# Designing a nanobody against a DUF2007 protein

The target is a DUF2007 domain-containing protein from an Actinomycetes bacterium.

Target sequence: MDDWVVVEVARSEPEAELLCSVLRGAGIECLPRLTNSGAGAGDGLGTVGAHDIMVSTQDAQDAREILHEPR

Starting nanobody, numbered sequentially along the chain: DVQLVESGGGLVQPGGSLRLSCAASGDVSSIDGTGWYRQAPGKQRELVATIHSSGRILYADSVKGRFTISRDNAKNTVYLQMNSLRPEDTAVYYCNADEEIGYLRYRFYWGQGTLVTVSS

Predicted complex (target, then binder):
């Protein structure tokens, strides 16, 4: 079992794939999942197309820096 | 503690079908989402499909229209029906479950994997 954190929320699957592509290019494993996995998610309407971008806890700081400061 | 056991993998020709099963046991009441990831040799794990406790489903674009995820809550089992299989679907398929353990923090549970080989 592994601990993972949400570092970004994507509004669509294409956006999630773009964000994960950036992270993977930096060598960070990225696991997209639906936003409403129990934490802070809205109702069914608010979660259409929403994706949590998850990385392992040890990669979280690097991932946030990369996504916050796109290259 | 949650245990996941996959089954249903095997060798299949292109265009064929397989159905994967993932049976969950242990402290399953805390699981927020369940799904399937896959890993081909030399690649990172990638999303295939997830189904959340709310019933919402996500598919990777590469499998939409060919794969269907479903859940039998009475059996604590999630299925992946894979149709129109292609050689690029060849991978070890891992069942996954997640549990929220804090604010935006999740614990992932993984099965041992089941190999799917699509080869002519």
């Amino acid at each position: 079992m592994d601990d993972w954190v949400v570092v970004e929320v994507a509004r669509s699957e294409p956006e999630a794939e773009l964000l994960c592509s950036v992270l993977r290019g930096a060598g960070i494993e990225c696991l997209p999942r639906l936003t409403n996995s129990g934490a802070g998610a809205g109702d069914g309407l608010g979660t259409v197309g929403a994706h949590d971008i998850m990385v392992s806890t040890q990669d979280a700081q690097d991932a946030r820096e990369i996504l916050h400061e796109p290259r | 503690d949650v245990q996941l056991v996959e089954s249903g993998g095997g060798l299949v020709q292109p265009g064929g079908s397989l159905r994967l099963s993932c049976a969950a046991s242990g402290d399953v009441s805390s699981i927020d989402g369940t799904g399937w990831y896959r890993q081909a040799p030399g690649k990172q794990r990638e999303l295939v499909a997830t189904i959340h406790s709310s019933g919402r489903i996500l598919y990777a674009d590469s499998v939409k229209g060919r794969f269907t995820i479903s859940r039998d809550n009475a059996k604590n089992t999630v299925y992946l029906q894979m149709n129109s299989l292609r050689p690029e679907d060849t991978a070890v398929y891992y069942c996954n479950a997640d549990e929220e353990i804090g604010y935006l923090r999740y614990r992932f549970y993984w099965g041992q994997g089941t190999l799917v080989t699509v080869s002519s």

All structures and binding changes here are computed predictions, not measurements.

## 1. Arg105 to Ile

Arg105, in the binder's CDR3 loop, rests against target Val5. Is predicted binding impaired by swapping it for Ile?

Result: Not at all; it's enhanced, and this becomes the working design.

Ile105 only grazes target Trp4 and Val5. Elsewhere, binder Arg56 gains a hydrogen bond to the target's Thr35 backbone, and binder Lys64 loses its salt bridge to target Glu13. Ile favors extended backbones, which may help its neighbors pair with the target's strand.

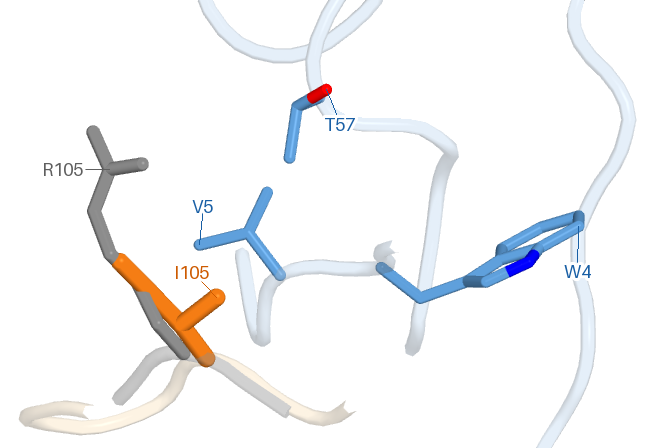
Arg105 to Ile beside target Trp4, Val5 and Thr57, with the old side chain gray, the new one orange and target residues blue. In every panel, a dashed line is a polar contact in that particular model; only those that persist from model to model count as bonds in the text.

## 2. His52 to Phe and Leu104 to Gly

In CDR2, His52 hydrogen-bonds to target Asn36. In CDR3, Leu104 touches target Val6 and pairs with its backbone. Would Phe52 and Gly104 together compromise the binder's hold?

Result: Yes, the predicted hold is far weaker.

No reliable pose emerges. Glycine may loosen the paired strand, though this design alone cannot separate the swaps.

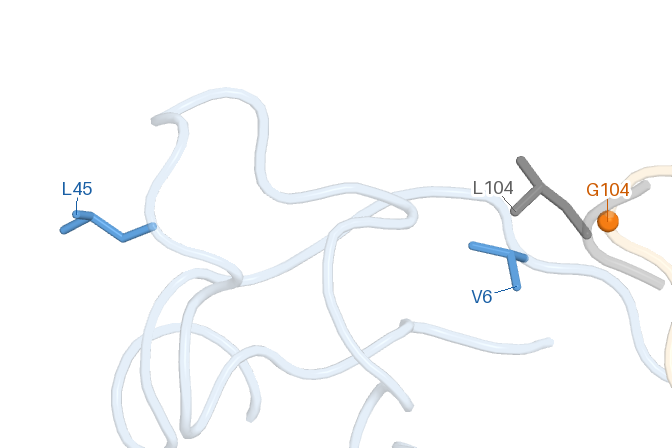
Leu104 to Gly, with target Val6 and Leu45.

## 3. His52 to Phe

Now only binder His52, the partner of target Asn36, changes to Phe. Which is predicted to bind more tightly, this variant or the working design?

Result: The working design.

Phe52 touches target Leu34 and Asn36 but cannot hydrogen-bond, a plausible cost. Binder Tyr106 also loses its bond to target Asn36. The drop is smaller than in design 2, suggesting that Gly104 does harm there.

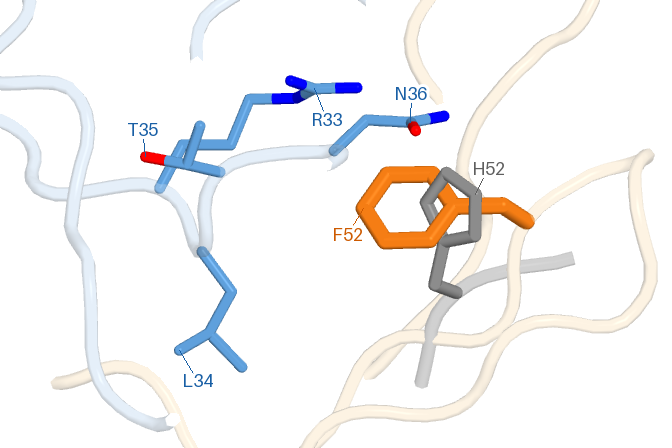
His52 to Phe, with target Arg33 through Asn36.

## 4. His52 to Phe and Leu58 to Gly

CDR2's Leu58 lies against target Leu34 and His51. Does trimming it to Gly, while again replacing binder His52 with Phe, push predicted affinity up or down?

Result: Up. Both swaps enter the working design.

Phe52 again meets target Leu34 and Asn36, while Gly58 just brushes that leucine. Binder Leu47 now reaches it too, and binder Asp32 engages target Arg33 and Asn36. Only Gly58 distinguishes this from design 3, so it makes the difference alongside Phe52, perhaps by giving the surfaces room to settle.

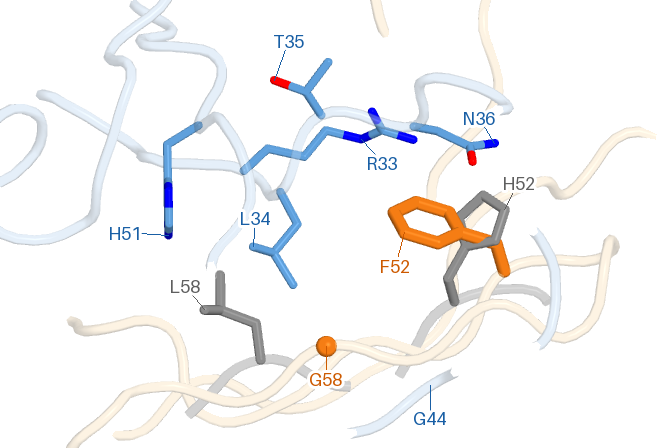
His52 to Phe and Leu58 to Gly, with target Leu34, Asn36 and His51.

## 5. Asp98 to Arg

Asp98 in CDR3 forms a salt bridge with target Arg33. Is an Arg98 variant a stronger or weaker binder than the working design?

Result: Much weaker, by prediction.

The binder adopts a different pose, with Arg98 reaching target Glu8 and the Val9 backbone. Putting a positive charge opposite target Arg33 probably disfavors the original arrangement.

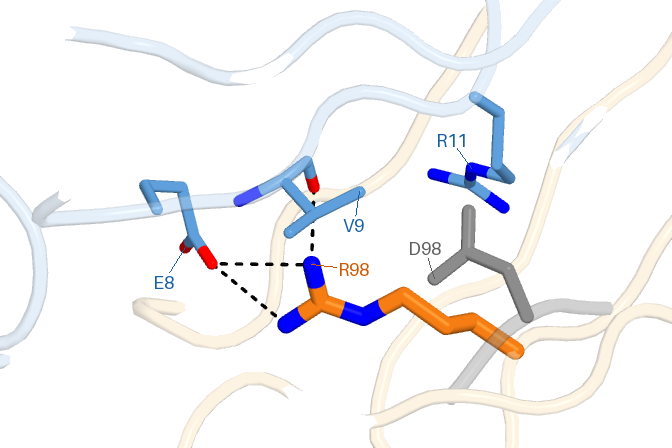
Asp98 to Arg near target Glu8, Val9 and Arg11, with the old binder laid onto the variant's pose.

## 6. Gly58 to Asn

Binder Gly58 makes only glancing contact with target Leu34. Does modelled binding suffer when it becomes Asn?

Result: Yes, severely.

Asn58 touches target Leu34 and hydrogen-bonds to the Thr35 backbone, but binder Phe52 loses its contact with that leucine. With Phe52 present, both Leu and Asn fare worse than Gly, suggesting a need for space or backbone flexibility.

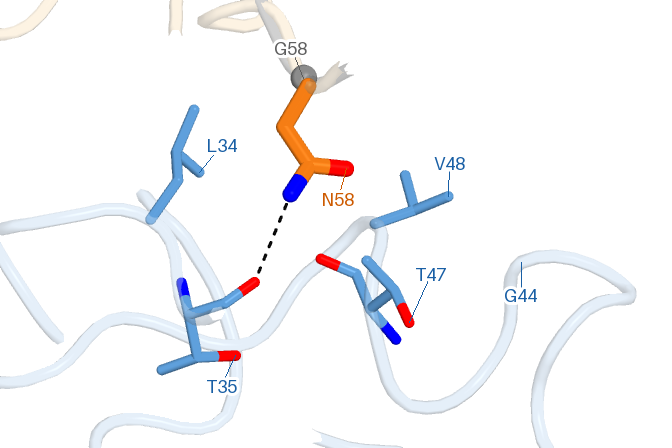
Gly58 to Asn, with target Leu34, Thr35 and Gly44.

## 7. Asp98 to Glu

Binder Asp98 sits against target Arg33, pairing with its charge. Would lengthening it to Glu likely compromise the hold?

Result: Unlikely; the hold is predicted to tighten. Glu98 is carried forward.

The salt bridge persists. Binder Tyr106 gains a hydrogen bond to target Arg33, and binder Trp110 gains one to target Asp2, while binder Asp32 loses its links to target Arg33 and Asn36. The longer acid may hold the arginine in a more favorable position.

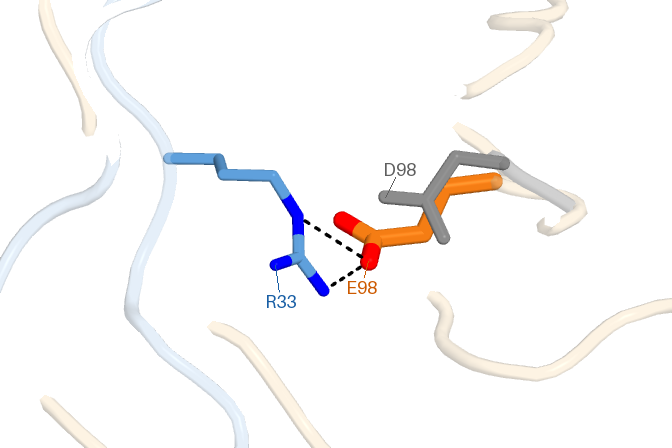
Asp98 to Glu, with target Arg33.

## 8. Arg56 to Asn

CDR2's Arg56 hydrogen-bonds to the backbone of target Thr35. Between an Asn56 variant and the working design, which binds more tightly?

Result: Neither; their predictions look equivalent, so Arg56 stays.

Asn56 hydrogen-bonds to target Asn36 and touches target Ala39. Binder Phe52 gains target Thr35 and Ala39 but leaves Leu34, so gains and losses may cancel.

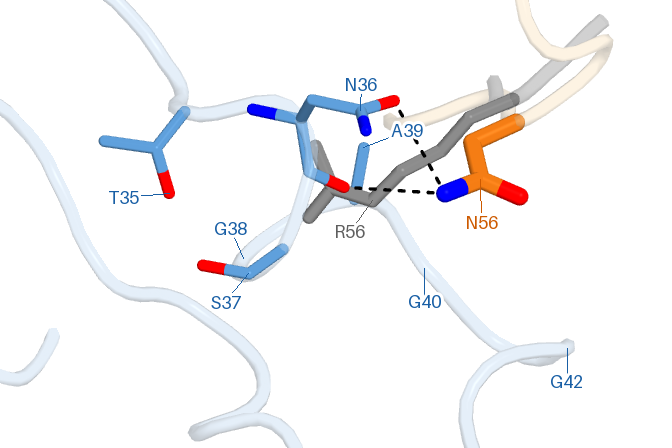
Arg56 to Asn, with target loop residues including Thr35, Asn36 and Ala39.

## 9. Phe108 to Asn

CDR3's Phe108 nestles among target Trp4, Leu31, Arg33 and Met54, and its backbone pairs with target Asp2. Which way does a swap to Asn move the expected affinity?

Result: Down.

Asn108 keeps the backbone bond, but of those four neighbors it retains only Trp4. A small polar side chain probably cannot fill this largely hydrophobic patch as the ring does.

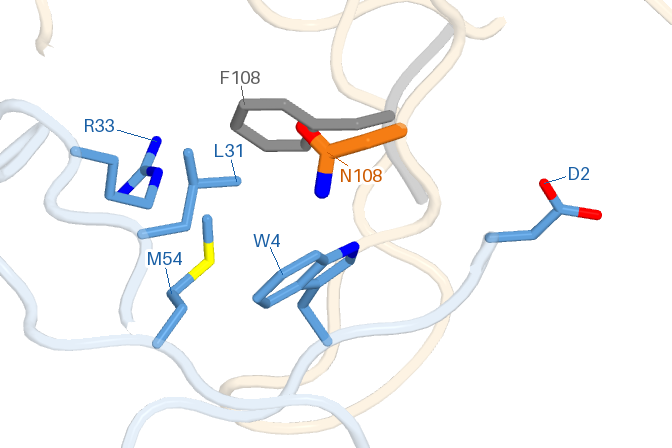
Phe108 to Asn, with target Asp2, Trp4, Leu31, Arg33 and Met54.

## 10. Ile105 to Val

In the working design, binder Ile105 leans on target Val5. Does Val here make a stronger or weaker binder?

Result: Neither; it is predicted to be about on par. Ile105 remains.

Val105 makes the same contact. Both side chains branch close to the backbone and suit strands, consistent with the idea from design 1.

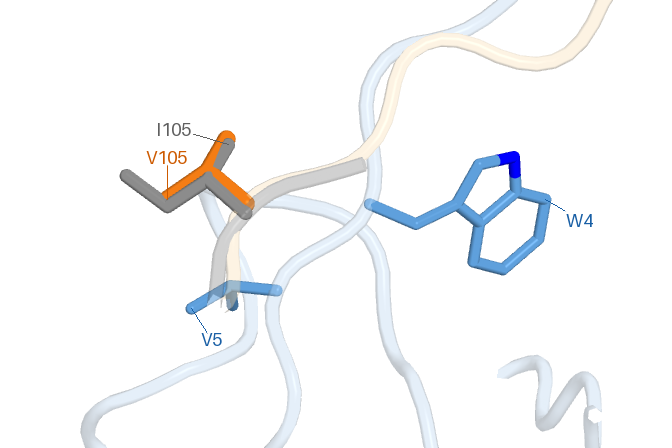
Ile105 to Val, with target Trp4 and Val5.

## 11. Arg107 to Asp

CDR3's Arg107 touches target Met1 and forms a salt bridge with target Asp3. Is predicted binding impaired by changing it to Asp?

Result: Yes, greatly.

The binder cannot be placed with confidence, so its new contacts are unknown. A likely cause is that attraction to target Asp3 turns into repulsion.

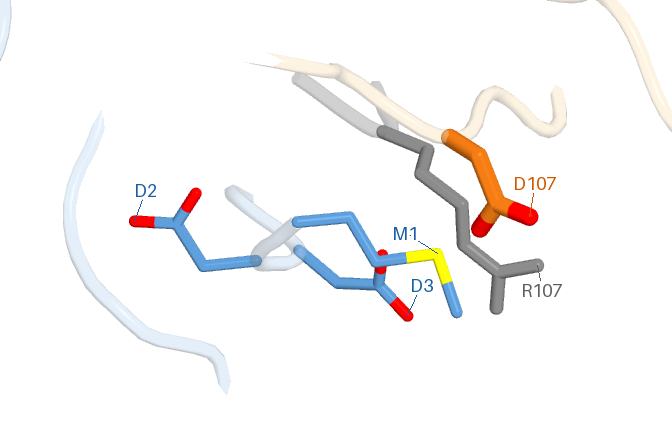
Arg107 to Asp, laid onto the earlier design's pose, with target Met1, Asp2 and Asp3.

## 12. Arg107 to Phe

The same binder arginine, beside target Met1 and Asp3, now becomes Phe. Would that loosen the binder's grip?

Result: Yes, the modelled grip is far looser.

Phe107 still touches target Met1, but the salt bridge is gone. Binder Tyr109 also leaves Met1, and binder Trp110 loses its bond to target Asp2. Since a neutral ring also fares badly, the positive charge itself seems to matter.

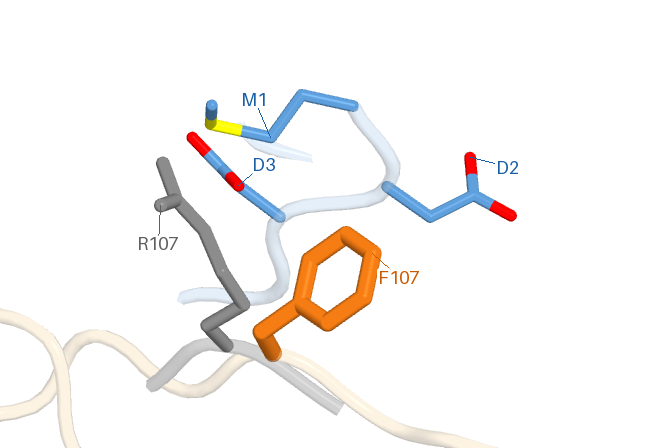
Arg107 to Phe, with target Met1, Asp2 and Asp3.

## 13. Thr50 to Arg and Phe52 to Tyr

In CDR2, Thr50 scarcely reaches target Leu34, while Phe52 contacts target Leu34 and Asn36. Which should bind more tightly, the working design or one with Arg50 and Tyr52?

Result: The working design, by a wide predicted margin.

Tyr52 hydrogen-bonds to the target's Leu34 backbone and touches Asn36. Arg50 skims target Arg33, which loses contact with binder Phe108. Crowding two positive charges may hurt, but neither swap is tested alone.

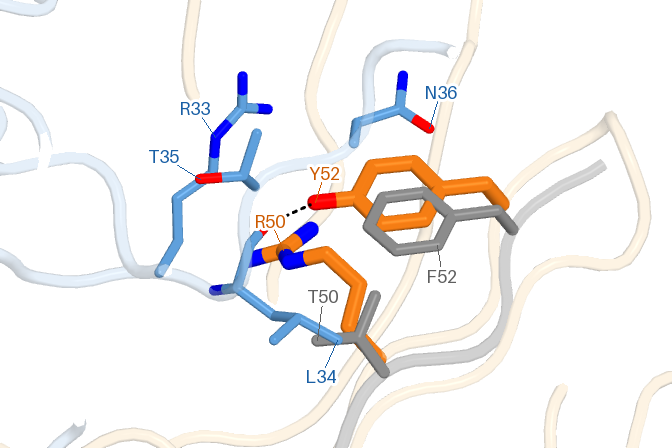
Thr50 to Arg and Phe52 to Tyr, with target Arg33 through Asn36.

## 14. Phe52 to Leu

The ring of binder Phe52 spans target Leu34 and Asn36. Does exchanging it for Leu raise or lower the computed affinity?

Result: It lowers it sharply.

Leu52 keeps target Asn36, but neither it nor binder Leu47 now rests on target Leu34. Hydrophobicity alone seems insufficient, and the ring's reach or flat shape may be needed.

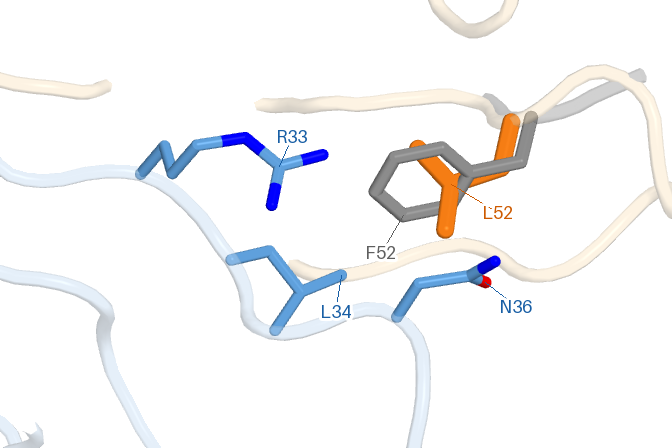
Phe52 to Leu, with target Arg33, Leu34 and Asn36.

## 15. Tyr106 to Asn

CDR3's Tyr106 pairs with the backbone of target Trp4, lies across target Val6, Arg33 and Met54, and hydrogen-bonds to that arginine. Is an Asn106 variant stronger or weaker?

Result: Predicted binding is far weaker.

No dependable pose is found. Asn is probably too short and polar to replace a ring that ties several target strands to the binder.

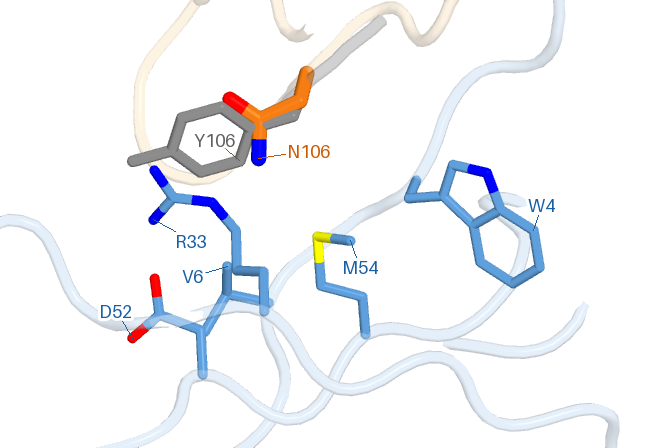
Tyr106 to Asn, laid onto the earlier design's pose, with target Trp4, Val6, Arg33 and Met54.

## 16. Ile101 to Arg and Tyr109 to Asn

Within CDR3, Ile101 grazes target Asp3 and Tyr109 rests on target Met1. Is binding impaired by introducing Arg101 and Asn109?

Result: Yes, the predicted loss is large.

Arg101 also only grazes target Asp3, forming no salt bridge. Asn109 finds no lasting partner, and binder Trp110 loses its bond to target Asp2. Losing the ring beside target Met1 may contribute, though either swap could be responsible.

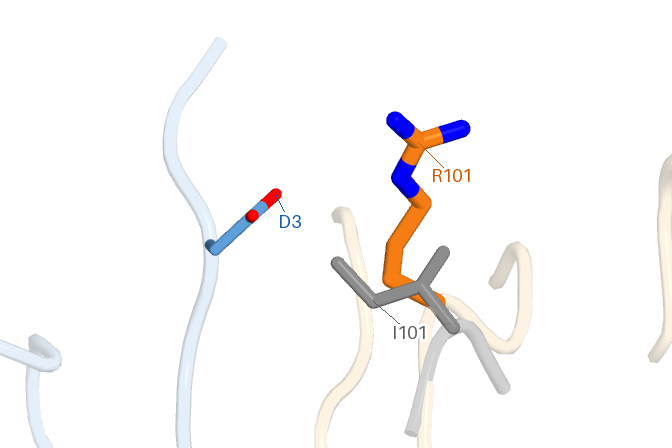
Ile101 to Arg, with target Asp3.

## 17. Phe52 to Tyr and Leu104 to Asp

Binder Phe52 meets target Leu34 and Asn36, and binder Leu104 pairs with target Val6. Would Tyr52 with Asp104 likely compromise the hold?

Result: Yes, a weaker hold is predicted.

Tyr52 hydrogen-bonds to target Arg33 and the Leu34 backbone, and Asp104 keeps both the backbone bond and the contact with target Val6. Binder Trp110 loses its bond to target Asp2. These contacts do not clearly explain the drop, although a charge beside hydrophobic valine may be costly.

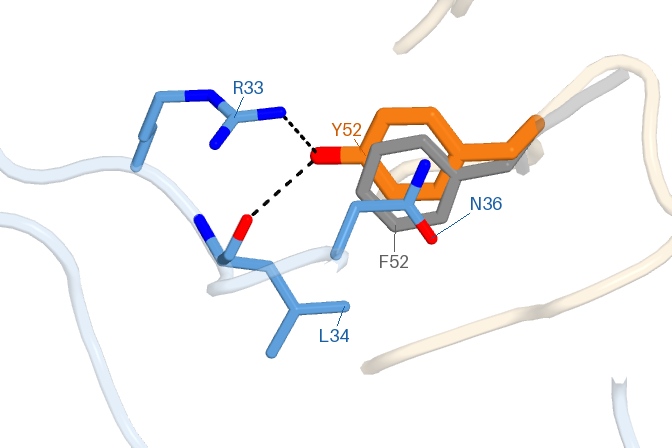
Phe52 to Tyr, with target Arg33, Leu34 and Asn36.

## What this target wants

The best overall is design 7, carrying His52 to Phe, Leu58 to Gly, Asp98 to Glu and Arg105 to Ile. It is predicted to bind far better than the start, with moderate confidence in the modelled interface.

Final sequence: DVQLVESGGGLVQPGGSLRLSCAASGDVSSIDGTGWYRQAPGKQRELVATIFSSGRIGYADSVKGRFTISRDNAKNTVYLQMNSLRPEDTAVYYCNAEEEIGYLIYRFYWGQGTLVTVSS

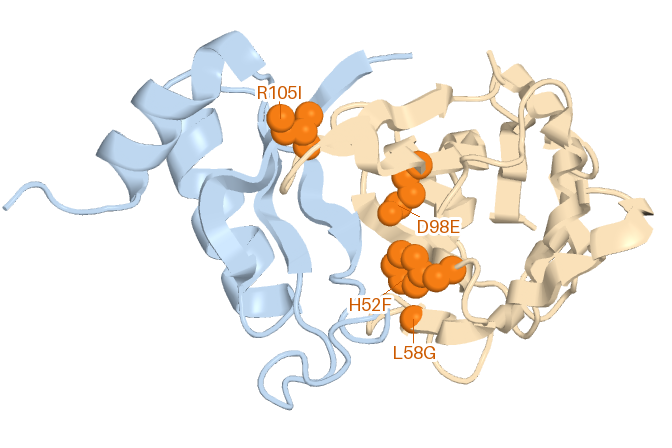
The final complex, with the target pale blue, the binder pale orange and side chains that differ from the start as orange spheres.

The predictions favor a CDR3 that lies along the target's N-terminal stretch, with binder positions 104, 106 and 108 making backbone bonds to target Val6, Trp4 and Asp2. On the binder, they favor aromatic rings at 106 and 108, Ile or Val at 105, and a positive Arg107 facing target Asp3. Binder Leu104 and Tyr109 look worth keeping, though they change only in paired swaps.

Target Arg33 is best served by an acid at binder position 98, preferably Glu. Near target Leu34 and Asn36, the favored binder combination is Phe52 with Gly58, while position 56 accepts Arg or Asn.

The predictions argue against reversing the charge at binder position 98 or 107, shrinking the interface rings, or filling position 58 alongside Phe52. Extra hydrogen bonds in CDR2 bring no predicted gain when the ring at 52 gives up its packing against target Leu34.